# Side-chain replacements in a minibinder against RuvB

The target is the bacterial Holliday junction branch migration complex subunit RuvB.

Target sequence: MEDYKLDVIIGKGPSARTLQLDLPKFTLIGATTRLGSLSNPLRNRFGAIHRLEFYNEDEMKSIIHRSGKILGINLDETGAREIARSSRKTPRVGNRIIKRVRDYAQINDHDVITKDIARSALEMMDIDELGLEPNDRYILETIIKKFNGGPVGIQTIAAATSEEVETIEDVYEPYLIQLGFLTRTPRGRMVTENGYSHLGCALPEGHLGKLM

Starting binder sequence: GPAIVVLPDNDDPNSIKFGFLNDNWEEALIELVESFEKQGKPRAAEAVKRFMEEVDDDELPELKVPLEAFQ

In silico complex, binder last:
Amino acid sequence: MEDYKLDVIIGKGPSARTLQLDLPKFTLIGATTRLGSLSNPLRNRFGAIHRLEFYNEDEMKSIIHRSGKILGINLDETGAREIARSSRKTPRVGNRIIKRVRDYAQINDHDVITKDIARSALEMMDIDELGLEPNDRYILETIIKKFNGGPVGIQTIAAATSEEVETIEDVYEPYLIQLGFLTRTPRGRMVTENGYSHLGCALPEGHLGKLM
Amino acid sequence: GPAIVVLPDNDDPNSIKFGFLNDNWEEALIELVESFEKQGKPRAAEAVKRFMEEVDDDELPELKVPLEAFQ
Repeated sequence: MEDYKLDVIIGKGPSARTLQLDLPKFTLIGATTRLGSLSNPLRNRFGAIHRLEFYNEDEMKSIIHRSGKILGINLDETGAREIARSSRKTPRVGNRIIKRVRDYAQINDHDVITKDIARSALEMMDIDELGLEPNDRYILETIIKKFNGGPVGIQTIAAATSEEVETIEDVYEPYLIQLGFLTRTPRGRMVTENGYSHLGCALPEGHLGKLM
Repeated sequence: GPAIVVLPDNDDPNSIKFGFLNDNWEEALIELVESFEKQGKPRAAEAVKRFMEEVDDDELPELKVPLEAFQ
């Protein structure tokens, strides 16, 4: 019995009524009848909460199983684990992937999403075994091929990839750093030995000295 | 954990809205479904499930649930 009870007042004047809600233990910010003034200050106050939280493999697998149950998607343990590994440690990505894997499985008349079925769907979506998508690999390849693996500044990477700086910093870079494929140095971003290895690129001589 | 705002819908007095203020909103949707099912409110749970099916991951979403779903 750890749910919050919330009374929401609906309507105004003598016709106002109350709806009682039992809610999970969220960080509840407020319940109000005034949308405009509270929404704007709350978004500003909680803008710093907009940072990626990475989930470990077991946490992601739990999310995938729970979402699958809710969405009516028949996953076995091996399929759920495979999707979890490819979900960039992020529930949002995981839920996007399970919907697309379901669509693949339905088109190919599979009743249960196993490891092999999940892998086949992920390969059709060009998502590799670590969850890297084409743009992740393109960013790494650009640094390797055009900038000798770095160091290179974020503005230069953005220009070379035709991406916005904010997109690279907020969407792609955090996961690539989490994997140990990209690192920040005082002189800019560099692709690591593991990043080179994953892409099948030969590590240039002296590259490790630049990382030190 | 998830951070939410629960608001009446001024444009539809027969609905309430859930606003999500951080990147954990997908987990919040899962927990809402599980909670509403445990409470014996299957129409509210179904409203959230349909939203989960339809939602795009572009921006912070706004979930709207009819009040009758809580009956």

All structures here are generated by a model, and the effects on binding are predicted from them, not measured.

## 1. Leu60Ile

The first mutant, Leu60Ile, is predicted to be neutral. Position 60 lies in a binder loop, where neither leucine nor isoleucine keeps a lasting contact with RuvB. Elsewhere, the backbone of binder Pro13 gains a hydrogen bond to target Arg17, and binder Asn22 meets target His50, without a net benefit. The starting design remains the running best.

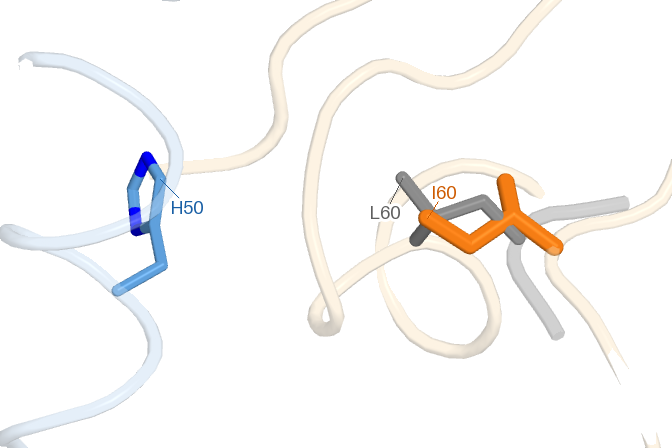
Leu60Ile near target His50, with the old side chain in gray, the new one in orange and target residues in blue. Here and below, any dashes link polar atoms that lie close in one sampled model; the text follows the consensus of the predictions, so the two can differ.

## 2. Lys17Gln

Replacing Lys17 with glutamine is predicted to leave binding about the same. This residue in the binder's second strand does not engage the target consistently in either form, which may be why its positive charge is dispensable. Binder Pro13 again hydrogen-bonds to target Arg17, and binder Leu67 reaches target Leu19, but the replacement is not kept.

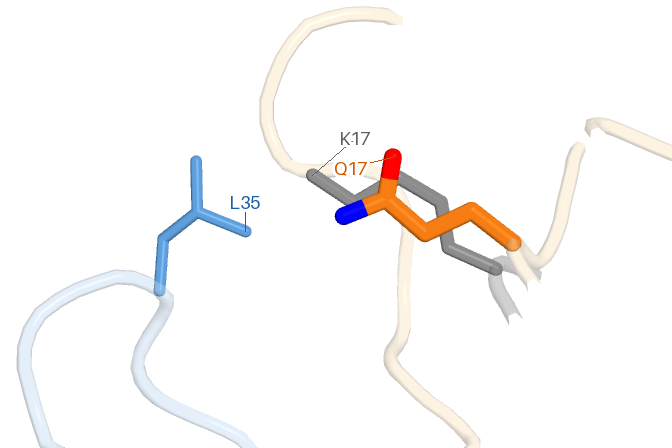
Lys17Gln, shown with target Leu35.

## 3. Leu7Glu

Leu7Glu is predicted to strengthen binding. Position 7 belongs to the binder's first strand, which pairs with a strand of RuvB through backbone hydrogen bonds. The leucine rests against target Leu35, whereas the glutamate lies against Ser37 in the same target loop. Farther off, binder Asp57 makes closer contact with target Arg96.

Giving up a contact between hydrophobic side chains is not an obvious way to improve an interface. One possibility is that this spot is partly exposed to water, so that a charged residue beside a serine suits it better. The glutamate shows no hydrogen bond or salt bridge, however, and the contacts only partly explain the gain. This mutant becomes the running best.

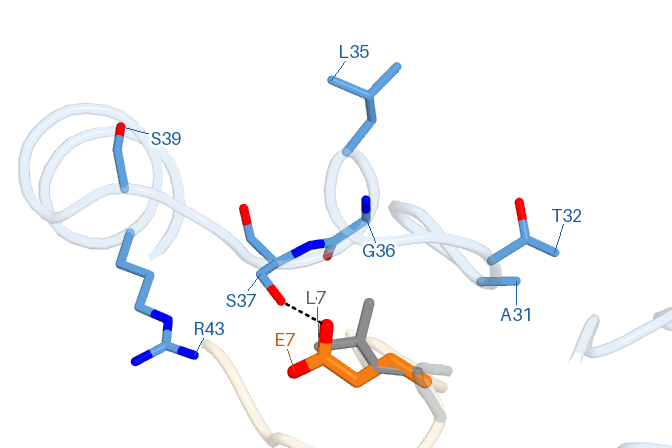
Leu7Glu among target residues including Thr32, Leu35, Ser37 and Arg43.

## 4. Asn10Pro

With Glu7 in place, Asn10Pro has essentially no predicted effect on binding. The asparagine, in the loop after the binder's first strand, only grazes target Ser37, and the proline has no regular partner. Proline restricts the backbone and cannot donate a hydrogen bond, but the loop appears to tolerate both limitations. Asn10 stays.

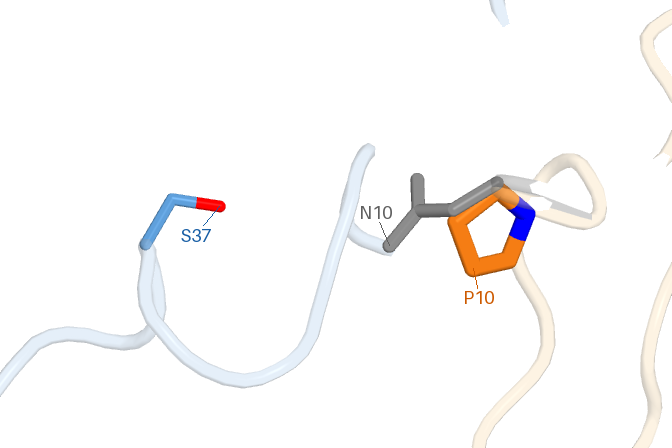
Asn10Pro beside target Ser37.

## 5. Trp25Tyr

The Trp25Tyr mutant is predicted to bind about as well as the running best. In the binder's first helix, Trp25 lies against target Arg92, and tyrosine does the same. Aromatic rings make good partners for an arginine's flat, charged tip, and the smaller ring seems sufficient here.

Around it, binder Val5, Asp23 and Asn24 gain contacts with target Leu35, Leu52 and Tyr55, respectively, while binder Phe36 parts from target Leu23. These shifts bring no net advantage, so the tryptophan is retained.

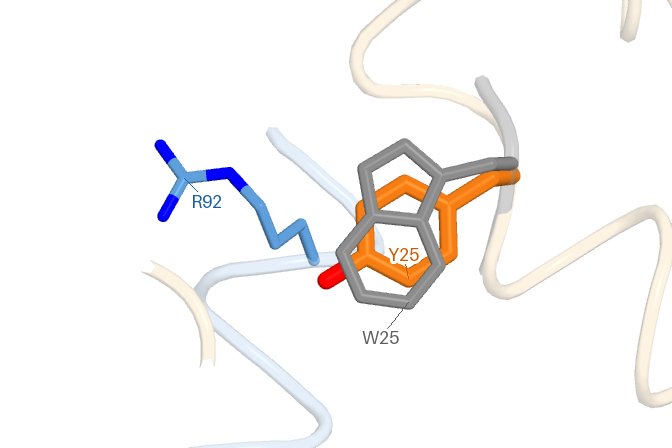
Trp25Tyr next to target Arg92.

## 6. Glu26Trp

Putting tryptophan in place of Glu26 is predicted to improve binding. The glutamate, also in the binder's first helix, sits against target Pro91, Arg92 and Asn95 and hydrogen-bonds to Asn95. Tryptophan gives up that bond and the Arg92 contact, but stays against Pro91 and Asn95 and extends to Ser67 and Leu71, forming a hydrogen bond with Ser67. Nearby, binder Asn24 gains contact with target Tyr55.

The likely explanation is that this recess between target helices has room that glutamate leaves unfilled. Tryptophan's broad ring can cover the nonpolar surfaces of proline and leucine, while its ring NH can donate a hydrogen bond to serine. The running best now carries both Glu7 and Trp26.

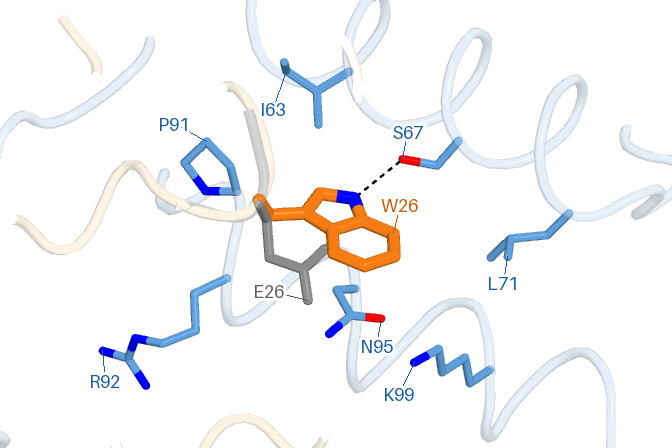
Glu26Trp with target residues including Ser67, Leu71, Pro91, Arg92 and Asn95.

## 7. Glu54Asp

Glu54Asp is predicted to be neutral. The replacement shortens an acidic side chain in the binder's second helix, and both versions only brush target Lys99. With the charge preserved and so little contact at stake, length appears to matter little. The running best is unchanged.

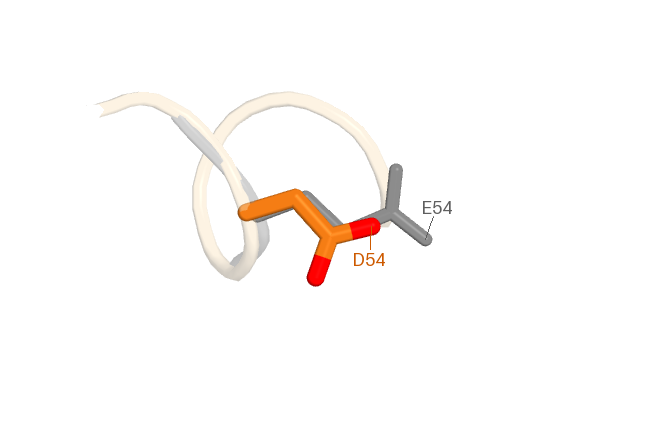
Glu54Asp, with no target residue close enough to be drawn.

## 8. Glu31Leu

Predicted binding is neither stronger nor weaker with Glu31Leu. Glu31, in the binder's first helix, touches target Pro24 and Phe26 and forms a salt bridge with target Arg66. Leucine keeps the nonpolar contacts and adds target Met1, but cannot form the salt bridge. Binder Lys17 also ends up close to the like-charged target Arg43.

Extra hydrophobic contact may offset the less favorable electrostatics, as might be expected at a position bordering both kinds of surface. Glu31 is kept.

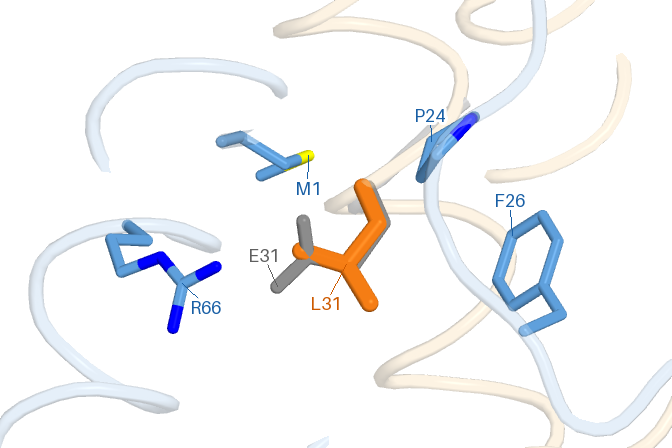
Glu31Leu with target Met1, Pro24, Phe26 and Arg66.

## 9. Met52Trp

Met52Trp is predicted to weaken binding severely. Met52, in the binder's second helix, rests on target Ile70 and hydrogen-bonds through its backbone to target Lys99. Tryptophan preserves these interactions and also reaches target Ser67, Leu71 and Asn95.

Those added partners, though, are already in use by binder Trp26, which now loses its hydrogen bond and its contact with Ser67. The salt bridge from binder Asp23 to target Arg92 disappears too. The two tryptophans probably compete for the same recess, where a slender, flexible methionine leaves enough room. A residue can gain contacts of its own while the interface around it suffers. The replacement is discarded.

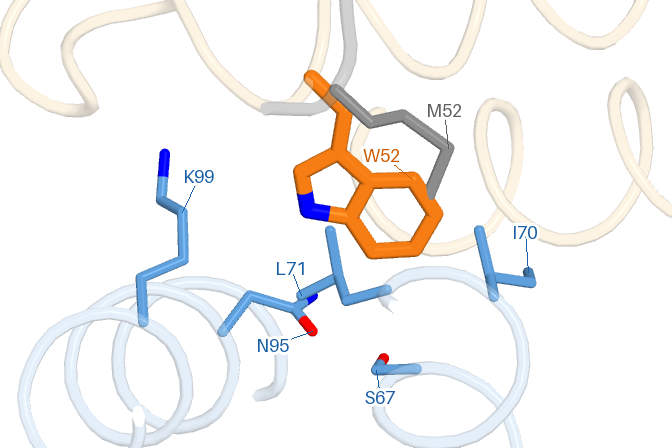
Met52Trp with target Ser67, Ile70, Leu71, Asn95 and Lys99.

## 10. Asp57Pro

The Asp57Pro replacement leaves predicted binding roughly where it was. Asp57 sits in the loop after the binder's second helix, touching target Arg92 and Arg96 and forming a salt bridge with the latter. Proline retains only a nonionic contact with Arg96.

The neighboring binder Asp58 now forms salt bridges to both arginines, which plausibly makes up for the missing charge. Along the paired strands, a backbone hydrogen bond appears between binder Ile4 and target Thr27, while that between binder Val6 and target Thr32 is lost. Asp57 remains.

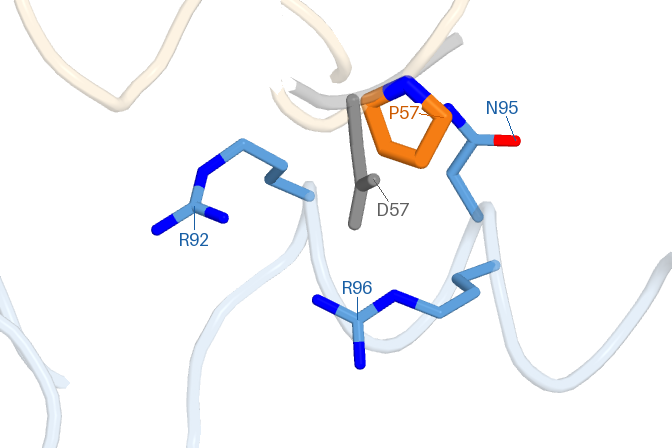
Asp57Pro near target Arg92, Asn95 and Arg96.

## 11. Ala28His

For Ala28His, the predicted effect is neutral. Both residues contact target Phe26 from the binder's first helix, so the larger ring seems to fit without finding a new partner.

Target Arg66 switches its salt bridge from binder Glu31 to binder Glu27. Binder Ile4 gains contact with target Thr27, while the backbones of binder Gly1 and Val6 lose hydrogen bonds to target Glu53 and Thr32, respectively. The running best keeps its alanine.

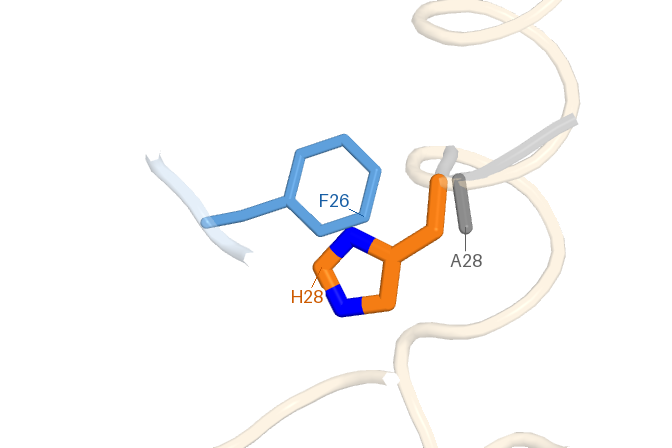
Ala28His beside target Phe26.

## 12. Gln39Asn

Shortening Gln39 to asparagine is predicted to make little difference to binding. From the binder's first helix, the glutamine touches target Asp22 and hydrogen-bonds to its backbone. Asparagine still touches Asp22 but bonds to target Asp3 instead.

Binder Ser35 takes over the bond to the Asp22 backbone, and binder Ile4 pairs with the backbone of target Thr27. This polar patch appears able to satisfy its hydrogen bonds in more than one way. The replacement is not carried forward.

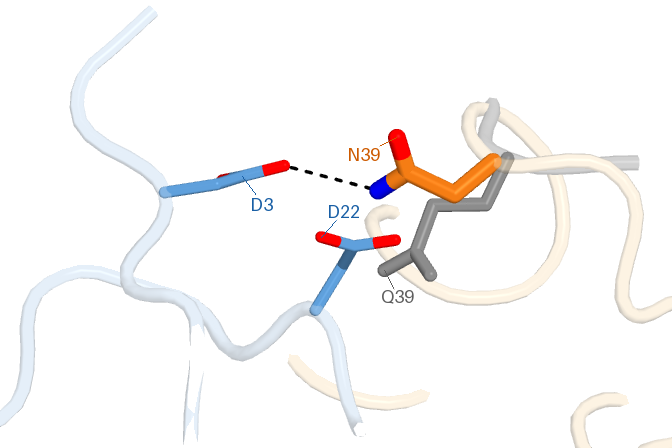
Gln39Asn with target Asp3 and Asp22.

## 13. Lys49Ile

Lys49Ile is predicted neither to improve nor to impair binding. Lysine and isoleucine both lie against target Ile70 from the binder's second helix. The hydrocarbon stem of lysine probably already supplies the nonpolar surface this contact needs. Binder Ala3 and Ile4 gain interactions with target Thr27, and binder Phe18 with target Leu23, but Lys49 stays in the running best.

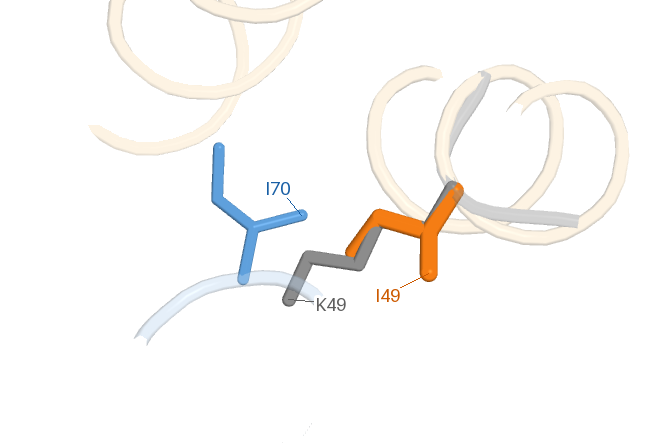
Lys49Ile against target Ile70.

## 14. Asp57Gly

Removing the side chain with Asp57Gly is predicted to be neutral. Glycine loses the salt bridge to target Arg96 and makes only a glancing contact with target Arg92. As in the proline mutant, binder Asp58 steps in, this time pairing with Arg92. Together, these mutants suggest that Asp57 is replaceable when another acidic residue is close by.

Binder Ala3 and Ile4 also gain interactions with target Thr27, while binder Gly1 and Val6 lose their hydrogen bonds to target Glu53 and Thr32. The running best stands.

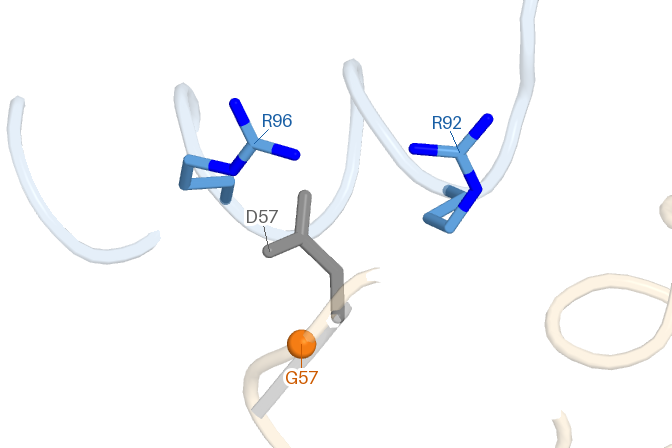
Asp57Gly near target Arg92 and Arg96.

## 15. Pro8Val

Binding is predicted to hold steady with Pro8Val. In the binder's first strand, Pro8 touches the target's Val8. The new valine keeps that contact, adds target Ile10 and forms a backbone hydrogen bond with target Thr32.

Valine suits strands and has the backbone NH that proline lacks, so the change looks attractive chemically. The contacts do not explain why it brings no gain, and Pro8 is retained.

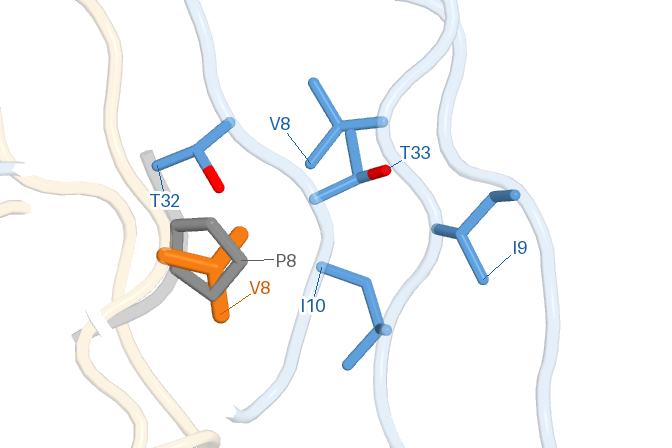
Pro8Val with target Val8, Ile9, Ile10, Thr32 and Thr33.

## 16. Lys41Asn

The Lys41Asn mutant shows no appreciable change in predicted binding. Lys41, in the loop between the binder's helices, only skims target Gln20, and the shorter asparagine makes no persistent contact. Such a marginal interaction presumably contributes little. The lysine stays.

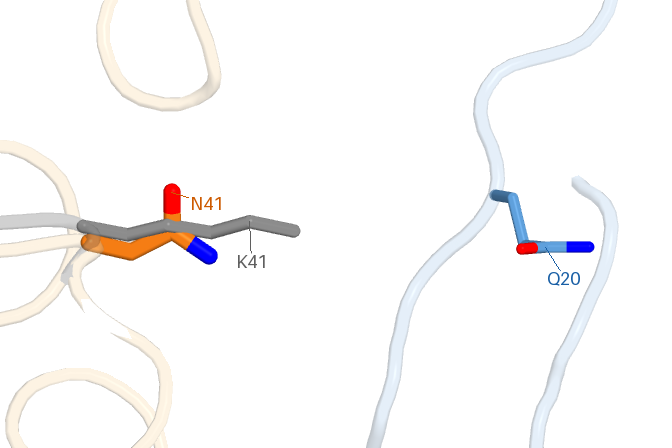
Lys41Asn near target Gln20.

## 17. Asn10Pro

Tried again, now with Trp26 present, Asn10Pro is once more predicted to be neutral. Here the loop asparagine lightly touches target Leu35 and Gly36, while proline again has no lasting partner. Binder Val6 loses its backbone hydrogen bond to target Thr32 at no evident cost. Position 10 looks peripheral in both backgrounds, and the replacement is not adopted.

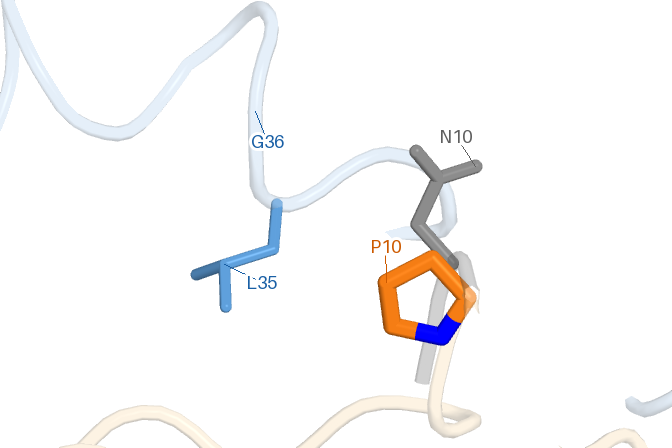
Asn10Pro beside target Leu35 and Gly36.

## 18. Leu60Arg

Leu60Arg is predicted to leave binding largely unaltered. In the running best, this loop leucine makes slight contact with target Arg43, and the arginine makes equally slight contact with target Ile49. The salt bridge between binder Asp23 and target Arg92 is lost, which suggests that its loss alone does not account for the drop with Met52Trp. As with isoleucine, position 60 seems too loosely engaged to matter much, and Leu60 is kept.

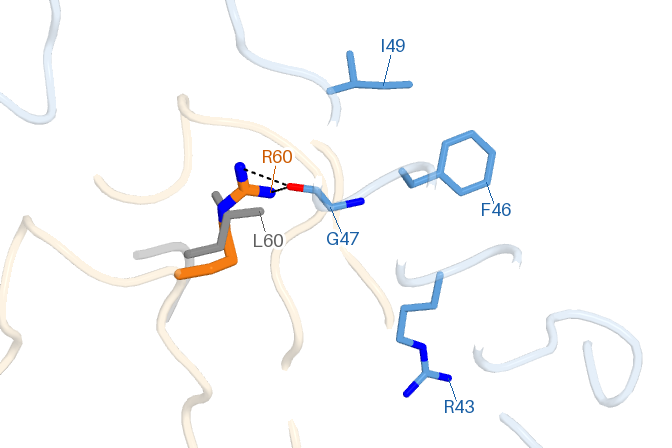
Leu60Arg with target Arg43, Phe46, Gly47 and Ile49.

## The resulting design

The best design overall carries Leu7Glu and Glu26Trp. It is predicted to bind much more strongly than the starting design, and its interface is modelled with confidence.

Final binder sequence: GPAIVVEPDNDDPNSIKFGFLNDNWWEALIELVESFEKQGKPRAAEAVKRFMEEVDDDELPELKVPLEAFQ

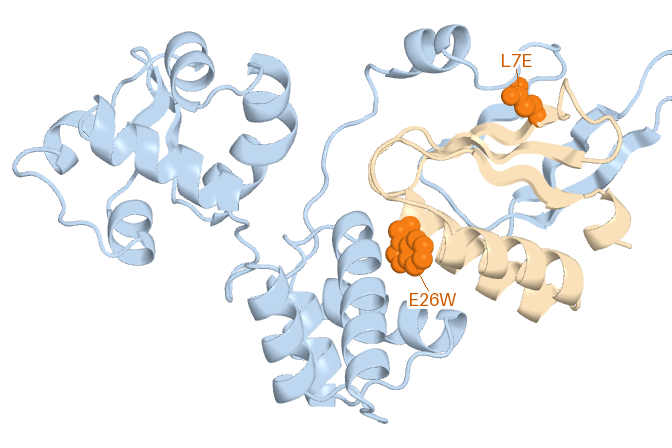
The final complex, with the target in pale blue, the binder in pale orange and the side chains of binder Glu7 and Trp26 as orange spheres.

## What RuvB wants from a binder

The predictions favor a binder that combines strand pairing with helix packing. Binder Pro2, Ile4 and Val6 make backbone hydrogen bonds along target residues 27 to 32, and glutamate is preferred over leucine at binder position 7, beside target Thr32 and Ser37.

The clearest side-chain preference is tryptophan at binder position 26, where it can cover target Leu71 and Pro91 and hydrogen-bond to Ser67. Around it, binder Ile30, Val33, Met52 and Lys49 offer nonpolar surface to target Ile70. Binder Ala28 and Leu32 meet target Phe26, while binder Ile16 and Phe70 cover target Leu19 and Leu21. Most of these supporting residues are not varied here, so their roles are inferred from the modelled contacts.

Target Arg92 accepts either tryptophan or tyrosine at binder position 25. Acidic binder residues complement target Arg66, Arg92, Arg96 and Arg102, although the salt bridges from binder Glu31 and Asp57 can each be traded for other interactions.

The predictions offer little reward for the changes tried at loosely engaged binder positions 10, 17, 41, 54 and 60. Above all, they argue against crowding Trp26: position 52 is better left slender, like methionine, than given a second large ring that reaches for the same target residues.